# Fitting an antibody to the surface of Q0ATU2

A phenylalanine juts from a helix of the target, the protein with UniProt accession Q0ATU2, beside a hydrophobic patch ringed by mostly basic residues. An antibody Fv covered this site, and each variant mutated the best version so far, the working design. Every structure and change in binding was computed, not measured.

Target: MLDKKARIRTSREYRNVFEKGKRLSGRFLIIYYVENALDNNRFGFITNKKIGMAVIRNRIKRQLRAIVREYQGQVKNKHDIVLVARAGIGKSSFEGMEKDYIAIMKKAGLFARNANKID

Starting antibody: VH: QVQLVQSGAEVKKPGSSVKVSCKASGYTFTSYYMHWVRQAPGQGLEWIGYINPSTGYTEYNQKFKDKATITADESTNTAYMELSSLRSEDTAVYYCARGDTWYPYFDYWGQGTLVTVSS VL: DIQMTQSPSTLSASVGDRVTITCSASSSISYMHWYQQKPGKAPKLLIYDASSLESGVPARFSGSGSGTEFTLTISSLQPDDFATYYCQQYNSYPLTFGQGTKVEVK

This is the structural model for those sequences.
């Protein structure tokens, strides 16, 4: 699980990312991201009812949190990042979500340079 | 049930102003953005702008930034769009449309308000 | 600004026909939607995120495409499907629509 300090917590914090941040889409995910004034990154996760029933949405959120935790050490600091599940994500595998996350984060320039860890 | 009900048709003289209302019901008004879209007679759709009802933040298509003023009243769940310095080319049907914060599509639309500008 | 160009502008078809409408974006986009509009009525969301059907939309409607080229298909045109169809990008502001494709009775 992500540490409490690494979570976007309030509606205002989420809306700041939406309104002031950059947006980039992958196959299964959208990311919104903006620099913050903290020493650390914060992550948020969004699904809506069009994705599926609550059980499915909660499973997707848990999977996305696990992916973010796996790679959080490679993310450049001082960013608020919101992951938004696209409609097709329910048909993806964990590996598919993971590959999509890696690709998006590379395109956004949010990974620190380490060619040996991301193939 | 989500509903967006707009004010009635208006006939205006050039140089005057008009204020169109859009009353929302069936959902949490401040959780969604309200967009305005126009359709001139026999023409396609043009996006005017949106408001975030919870903060009053607005975004405008530059084409309309000096023409339209979008506001919202949280206490009445009503969005407004005021058009100033009306000209004959402002004759159109004006729609309000609900936009999901994170999922950028218009899932519910008002019925439209015809504004006719004639001498 | 991202321009959305639909083809054709007008399409004459008969009930039962397979109908295909295309939408081209002036630059690569990730977000595009299809709306249906009947005379005197507001547009109605038909397909979101290029290929996902909105609730209550018949299965004869489908969407496909990515990047700059997108297609709306009606597999077997029904009387209720005579309308104007708009594509829309939500990738960047200003939000822009295609000019519309009118599907009319042959």
């Amino acid at each position: 699980m992500l540490d409490k300090k690494a979570r976007i917590r309030t509606s205002r914090e989420y809306r700041n990312v939406f309104e002031k941040g950059k947006r980039l889409s992958g196959r299964f995910l959208i990311i919104y991201y903006v620099e913050n004034a903290l020493d650390n990154n914060r992550f948020g996760f969004i699904t809506n009812k069009k994705i599926g029933m609550a059980v499915i949405r909660n499973r997707i959120k848990r999977q996305l949190r696990a992916i973010v935790r796996e790679y959080q050490g490679q993310v450049k600091n001082k960013h608020d990042i919101v992951l938004v599940a696209r409609a097709g994500i329910g048909k993806s595998s964990f590996e598919g979500m993971e590959k999509d996350y890696i690709a998006i984060m590379k395109k956004a320039g949010l990974f620190a340079r380490n060619a040996n860890k991301i193939d | 049930q989500v509903q967006l009900v707009q004010s009635g048709a208006e006939v205006k003289k050039p140089g005057s102003s008009v204020k169109v209302s859009c009353k929302a019901s069936g959902y949490t008004f401040t959780s969604y953005y309200m967009h305005w879209v126009r359709q001139a007679p026999g023409q396609g759709l043009e996006w005017i702008g949106y408001i975030n009802p919870s903060t009053g933040y607005t975004e405008y298509n530059q084409k309309f930034k000096d023409k339209a003023t979008i506001t919202a009243d949280e206490s009445t769940n009503t969005a407004y769009m005021e058009l100033s310095s009306l000209r004959s080319e402002d004759t159109a049907v004006y729609y309000c449309a609900r936009g999901d914060t994170w999922y950028p599509y218009f899932d519910y639309w008002g019925q439209g308000t015809l504004v006719t500008v004639s001498s | 600004d991202i321009q959305m160009t639909q083809s054709p502008s007008t399409l004459s078809a008969s009930v039962g026909d397979r109908v295909t409408i295309t939408c081209s974006a002036s630059s690569s986009i990730s977000y595009m939607h299809w709306y249906q509009q009947k005379p005197g009525k507001a547009p109605k969301l038909l397909i979101y995120d290029a290929s996902s059907l909105e609730s209550g939309v018949p299965a004869r409607f489908s969407g496909s495409g990515s990047g700059t080229e997108f297609t709306l298909t009606i597999s077997s045109l029904q009387p209720d499907d005579f309308a104007t169809y708009y594509c829309q990008q939500y990738n960047s502001y200003p939000l822009t629509f295609g000019q519309g494709t009118k599907v009319e009775v042959k």

Numbering runs sequentially along each chain. Antibody residues are marked heavy or light, and all others are the target's. Initially, heavy W102 lay against that phenylalanine, F18, and against Y14, Y32, I46, V82 and V84.

## The light chain at R86

The first variant, light S30G, removed a serine that touched S25 and made a backbone hydrogen bond to R86. With it, the antibody was predicted to grip the target about the same, so the starting design stayed. Glycine only grazed both residues, but new hydrogen bonds from light Y31 to R23 and light D49 to R86 may have compensated.

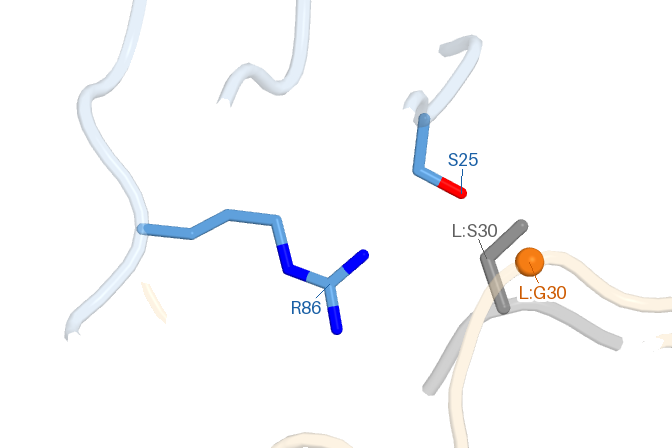
Light S30G near S25 and R86, with the old residue gray, the new orange and the target's residues blue. Each close-up shows one of several predicted models, with close polar atoms joined by dashes; the text goes by what most predictions agree on, which may be fewer bonds.

## In and around heavy CDR3

In heavy E59R+T101E+Y105E, the old glutamate had no steady contact, the threonine touched F18, and the tyrosine hydrogen-bonded to N48 and leaned on K50. Our computational screen suggested that this variant probably weakened binding, and it was dropped. No reliable pose emerged to show which mutation mattered.

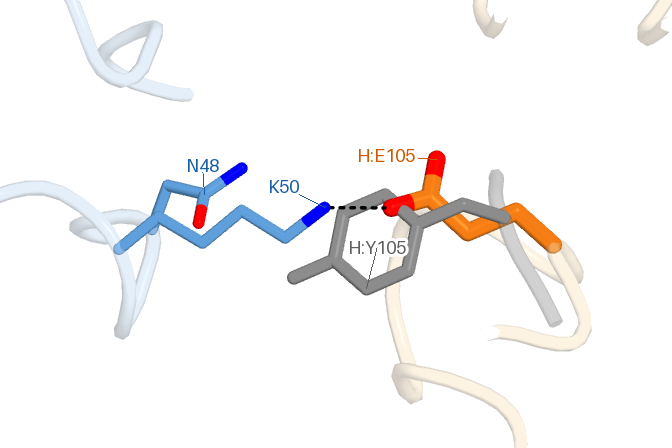
Heavy Y105E beside N48 and K50.

Heavy S31E+T101E replaced the same threonine and a serine with no stable partner. It was expected to weaken binding greatly and was discarded. The antibody's placement was too uncertain to explain why.

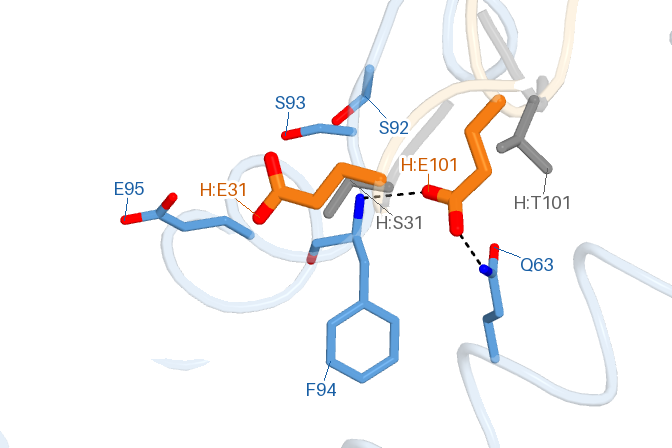
Heavy S31E+T101E near Q63, F94 and E95, with the old antibody overlaid on the new pose.

Heavy D100S changed an aspartate that only brushed N48. The modelled grip was far worse, and the aspartate stayed. No dependable pose was found; the aspartate may have helped shape the loop carrying heavy W102.

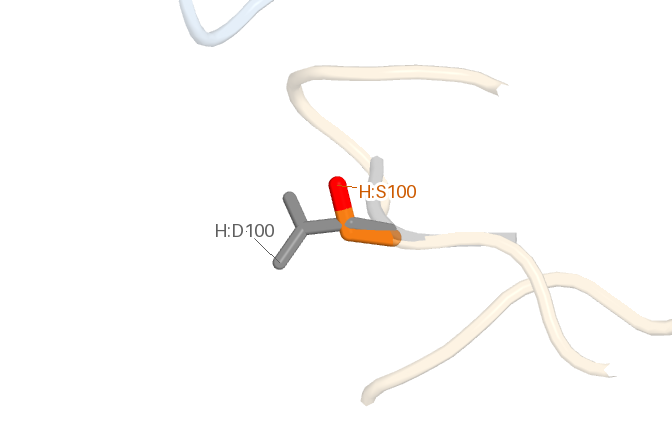
Heavy D100S, with the old antibody overlaid on the new pose and no target residue nearby.

Heavy F106M altered a residue with no steady target contact. It was predicted to leave binding essentially unchanged and was not adopted. Methionine found no partner either, suggesting that either hydrophobic side chain fitted, although heavy Y57 lost its packing against E19.

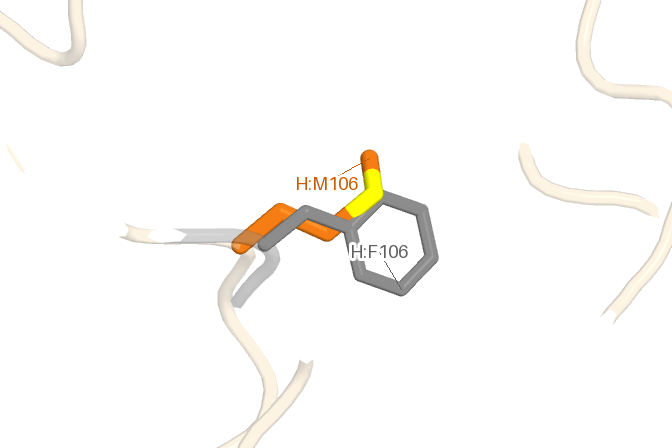
Heavy F106M, with no target residue close enough to draw.

## The R15 helix and the light-chain rim

Heavy T101E+P104G + light S52Y changed the threonine on F18, a proline grazing R23 and a serine grazing A87. It was expected to improve binding greatly and became the working design.

Heavy E101 formed a salt bridge with R15 while still touching F18, heavy G104 had no steady contact, and light Y52 rested on A87. Heavy S31 and Y33 also engaged R15, and heavy Y50 reached F18. The charge pair plausibly helped, but heavy T101E had also appeared in two losing variants. Perhaps it needed the glycine's flexibility or the tyrosine's support; no mutation could take sole credit.

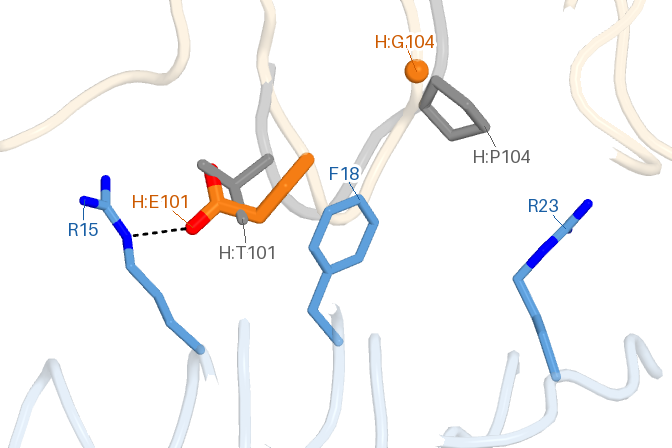
Heavy T101E+P104G with R15, F18 and R23.

Before heavy S31W+Y57S + light Y31L, the serine's backbone bonded to R15, the heavy tyrosine touched E19, and the light tyrosine touched I30 and R86. With these mutations, the antibody was predicted to grip about as well, and they were set aside. Heavy W31 kept the backbone bond, heavy S57 hydrogen-bonded to E19, and light L31 retained I30. Preserving most partners probably cushioned the changes in size.

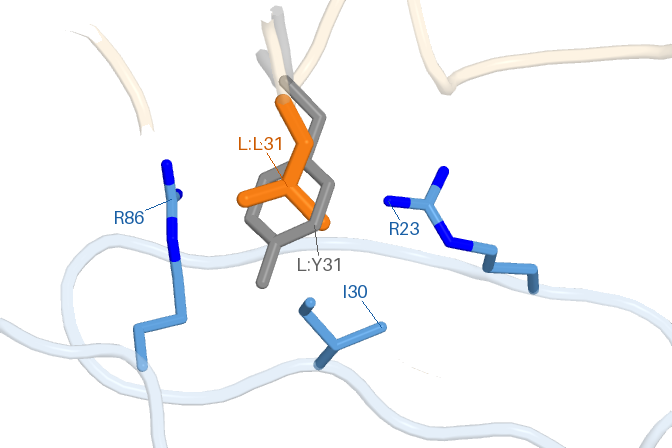
Light Y31L among R23, I30 and R86.

Next came heavy Y33E+Y57H + light Y52W. Heavy Y33 had spanned R15, F18 and E19, hydrogen-bonding to the last, while heavy Y57 touched E19 and light Y52 touched A87. The screen predicted much weaker binding, and the variant was dropped.

Heavy E33 made only a salt bridge with R15, and the backbone bonds from heavy T30 and S31 to R15 vanished. Heavy H57 still held E19, and light W52 spread over A87, G88 and K91. Losing the ring of heavy Y33 seemed the likeliest cause, though it was not tested alone.

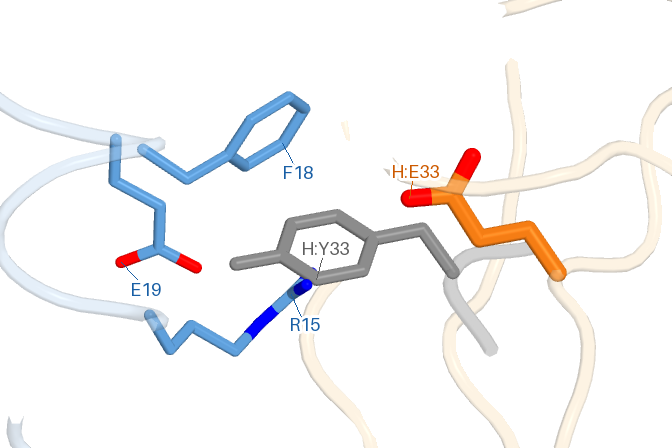
Heavy Y33E facing R15, F18 and E19.

## The E19 edge and residues behind the interface

In heavy E59R+G99A+F106M+Y108V + light S92D, none of the old heavy residues had a steady target contact, and the light serine merely skimmed R23. The set was expected to improve binding and was carried forward whole.

Heavy R59 hydrogen-bonded to the backbone of E19, while the other mutated residues gained no contacts. Replacing a negative charge near that acidic residue may have helped, but so might changes within the antibody.

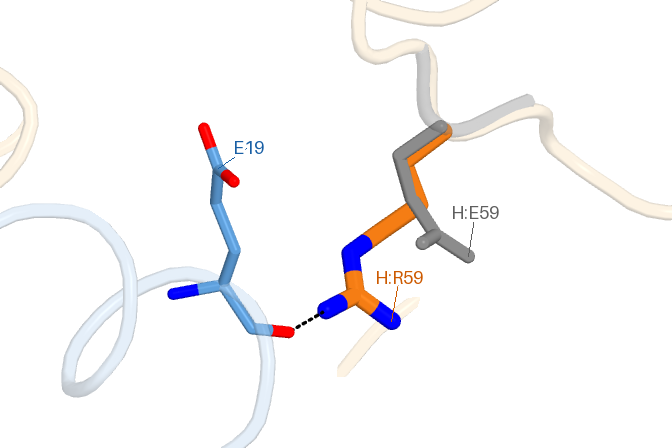
Heavy E59R beside E19.

Heavy Y57T+A99T replaced the tyrosine on E19 and an alanine without a target partner. The computed grip was about the same, so the working design stood. Heavy T57 still touched E19, suggesting that a ring was unnecessary there. Heavy T99 made no steady contact, and heavy E101 lost its packing against R15.

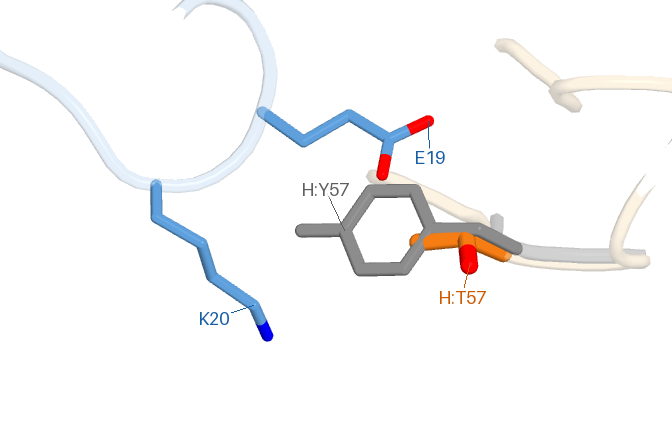
Heavy Y57T near E19 and K20.

## Light CDR2 at A87 and K50

Heavy A99T + light Y52F changed that alanine and a tyrosine that touched A87 and hydrogen-bonded to the G88 backbone. Binding was predicted to change little, and neither mutation was kept. Phenylalanine lay against A87 and G88, so the hydroxyl appeared dispensable.

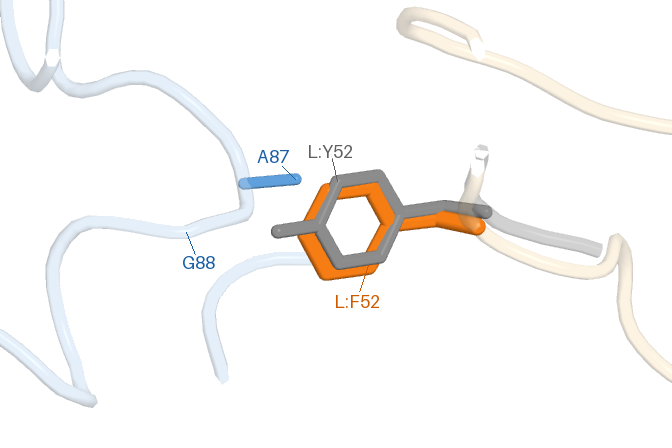
Light Y52F against A87 and G88.

Heavy A99T + light E54D paired the same alanine mutation with the shortening of a glutamate salt-bridged to K50. It was expected to leave binding much as it was and was passed over. Aspartate kept the bridge, suggesting that either acid could reach the lysine.

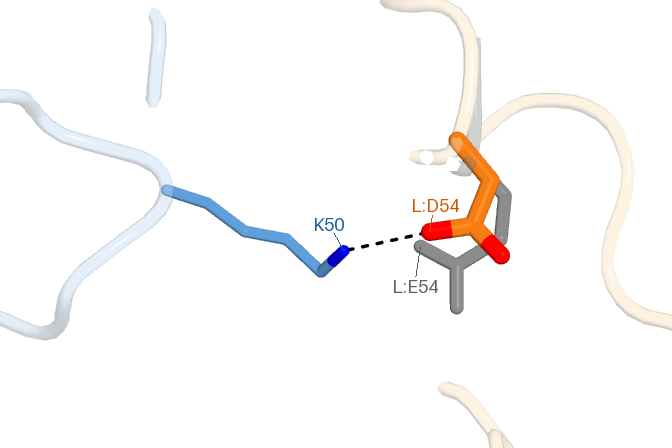
Light E54D beside K50.

## The arginines R15, R23 and R86

Heavy S31E+A99T changed the alanine and the serine whose backbone bonded to R15. The antibody was predicted to grip about the same, leaving the working design in place. Glutamate kept the bond, as tryptophan had, probably because a backbone contact asks little of the side chain. As in every variant with heavy A99T, heavy E101 lost its packing against R15.

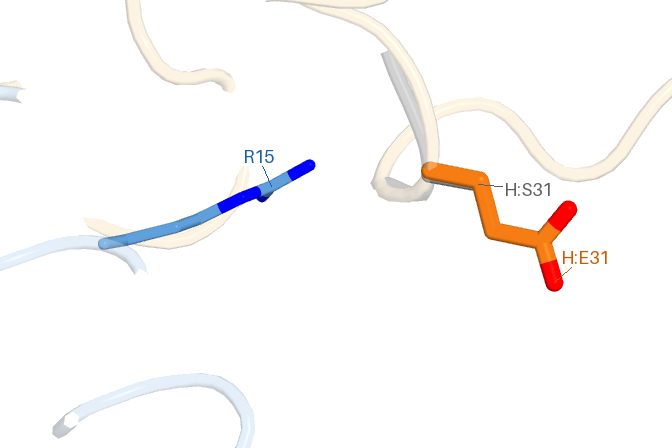
Heavy S31E beside R15.

Light S30G+Y90F replaced a serine with a backbone bond to R86 and a tyrosine resting on R23. In the screen, the pair was predicted to strengthen binding slightly, and it was adopted.

Light G30 kept its bond, light F90 added a backbone bond to R23 while still resting on it, and light Y31 regained R86. Light S30G alone had been neutral, hinting at a role for the phenylalanine, although that comparison used a different background.

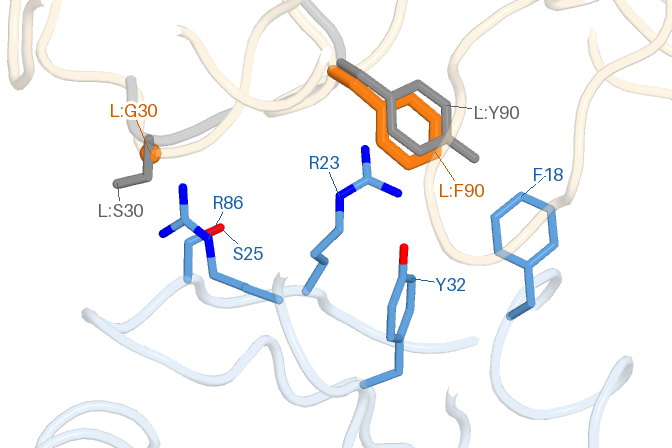
Light S30G+Y90F with F18, R23, S25, Y32 and R86.

## The whole interface

That variant was the best overall, with far better predicted binding than the start. It carried heavy E59R+G99A+T101E+P104G+F106M+Y108V and light S30G+S52Y+Y90F+S92D.

Final antibody: VH: QVQLVQSGAEVKKPGSSVKVSCKASGYTFTSYYMHWVRQAPGQGLEWIGYINPSTGYTRYNQKFKDKATITADESTNTAYMELSSLRSEDTAVYYCARADEWYGYMDVWGQGTLVTVSS VL: DIQMTQSPSTLSASVGDRVTITCSASSSIGYMHWYQQKPGKAPKLLIYDASYLESGVPARFSGSGSGTEFTLTISSLQPDDFATYYCQQFNDYPLTFGQGTKVEVK

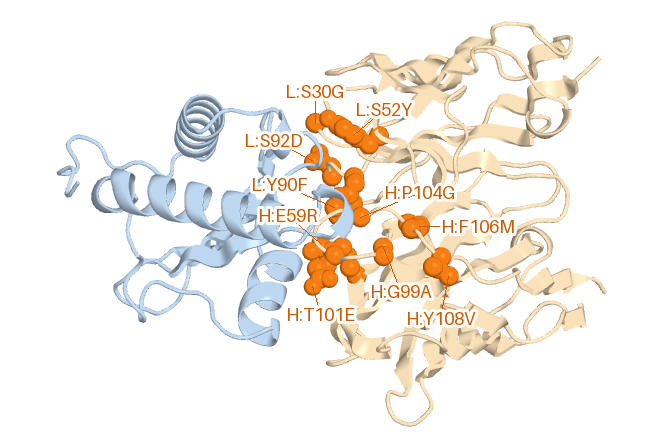
The final complex, with the target pale blue, the antibody pale orange and the mutated side chains as orange spheres.

The predictions favored an aromatic center with acids around it. Heavy W102 and Y103, never mutated, covered the hydrophobic patch, while heavy Y33 lay across R15, F18 and E19. Heavy E101, light D49 and light E54 paired with R15, R86 and K50, respectively. Heavy E101 was favored when it arrived with glycine at heavy 104 and a ring at light 52, and arginine at heavy 59 likewise succeeded as part of a group.

Heavy 31 and 57 tolerated varied side chains, light 52 accepted tyrosine or phenylalanine, and light 54 took either acid. The predictions argued against heavy D100S and, less directly, against trading the rings of heavy Y33 or Y105 for glutamate. Even on this basic surface, added negative charge did not reliably improve modelled binding.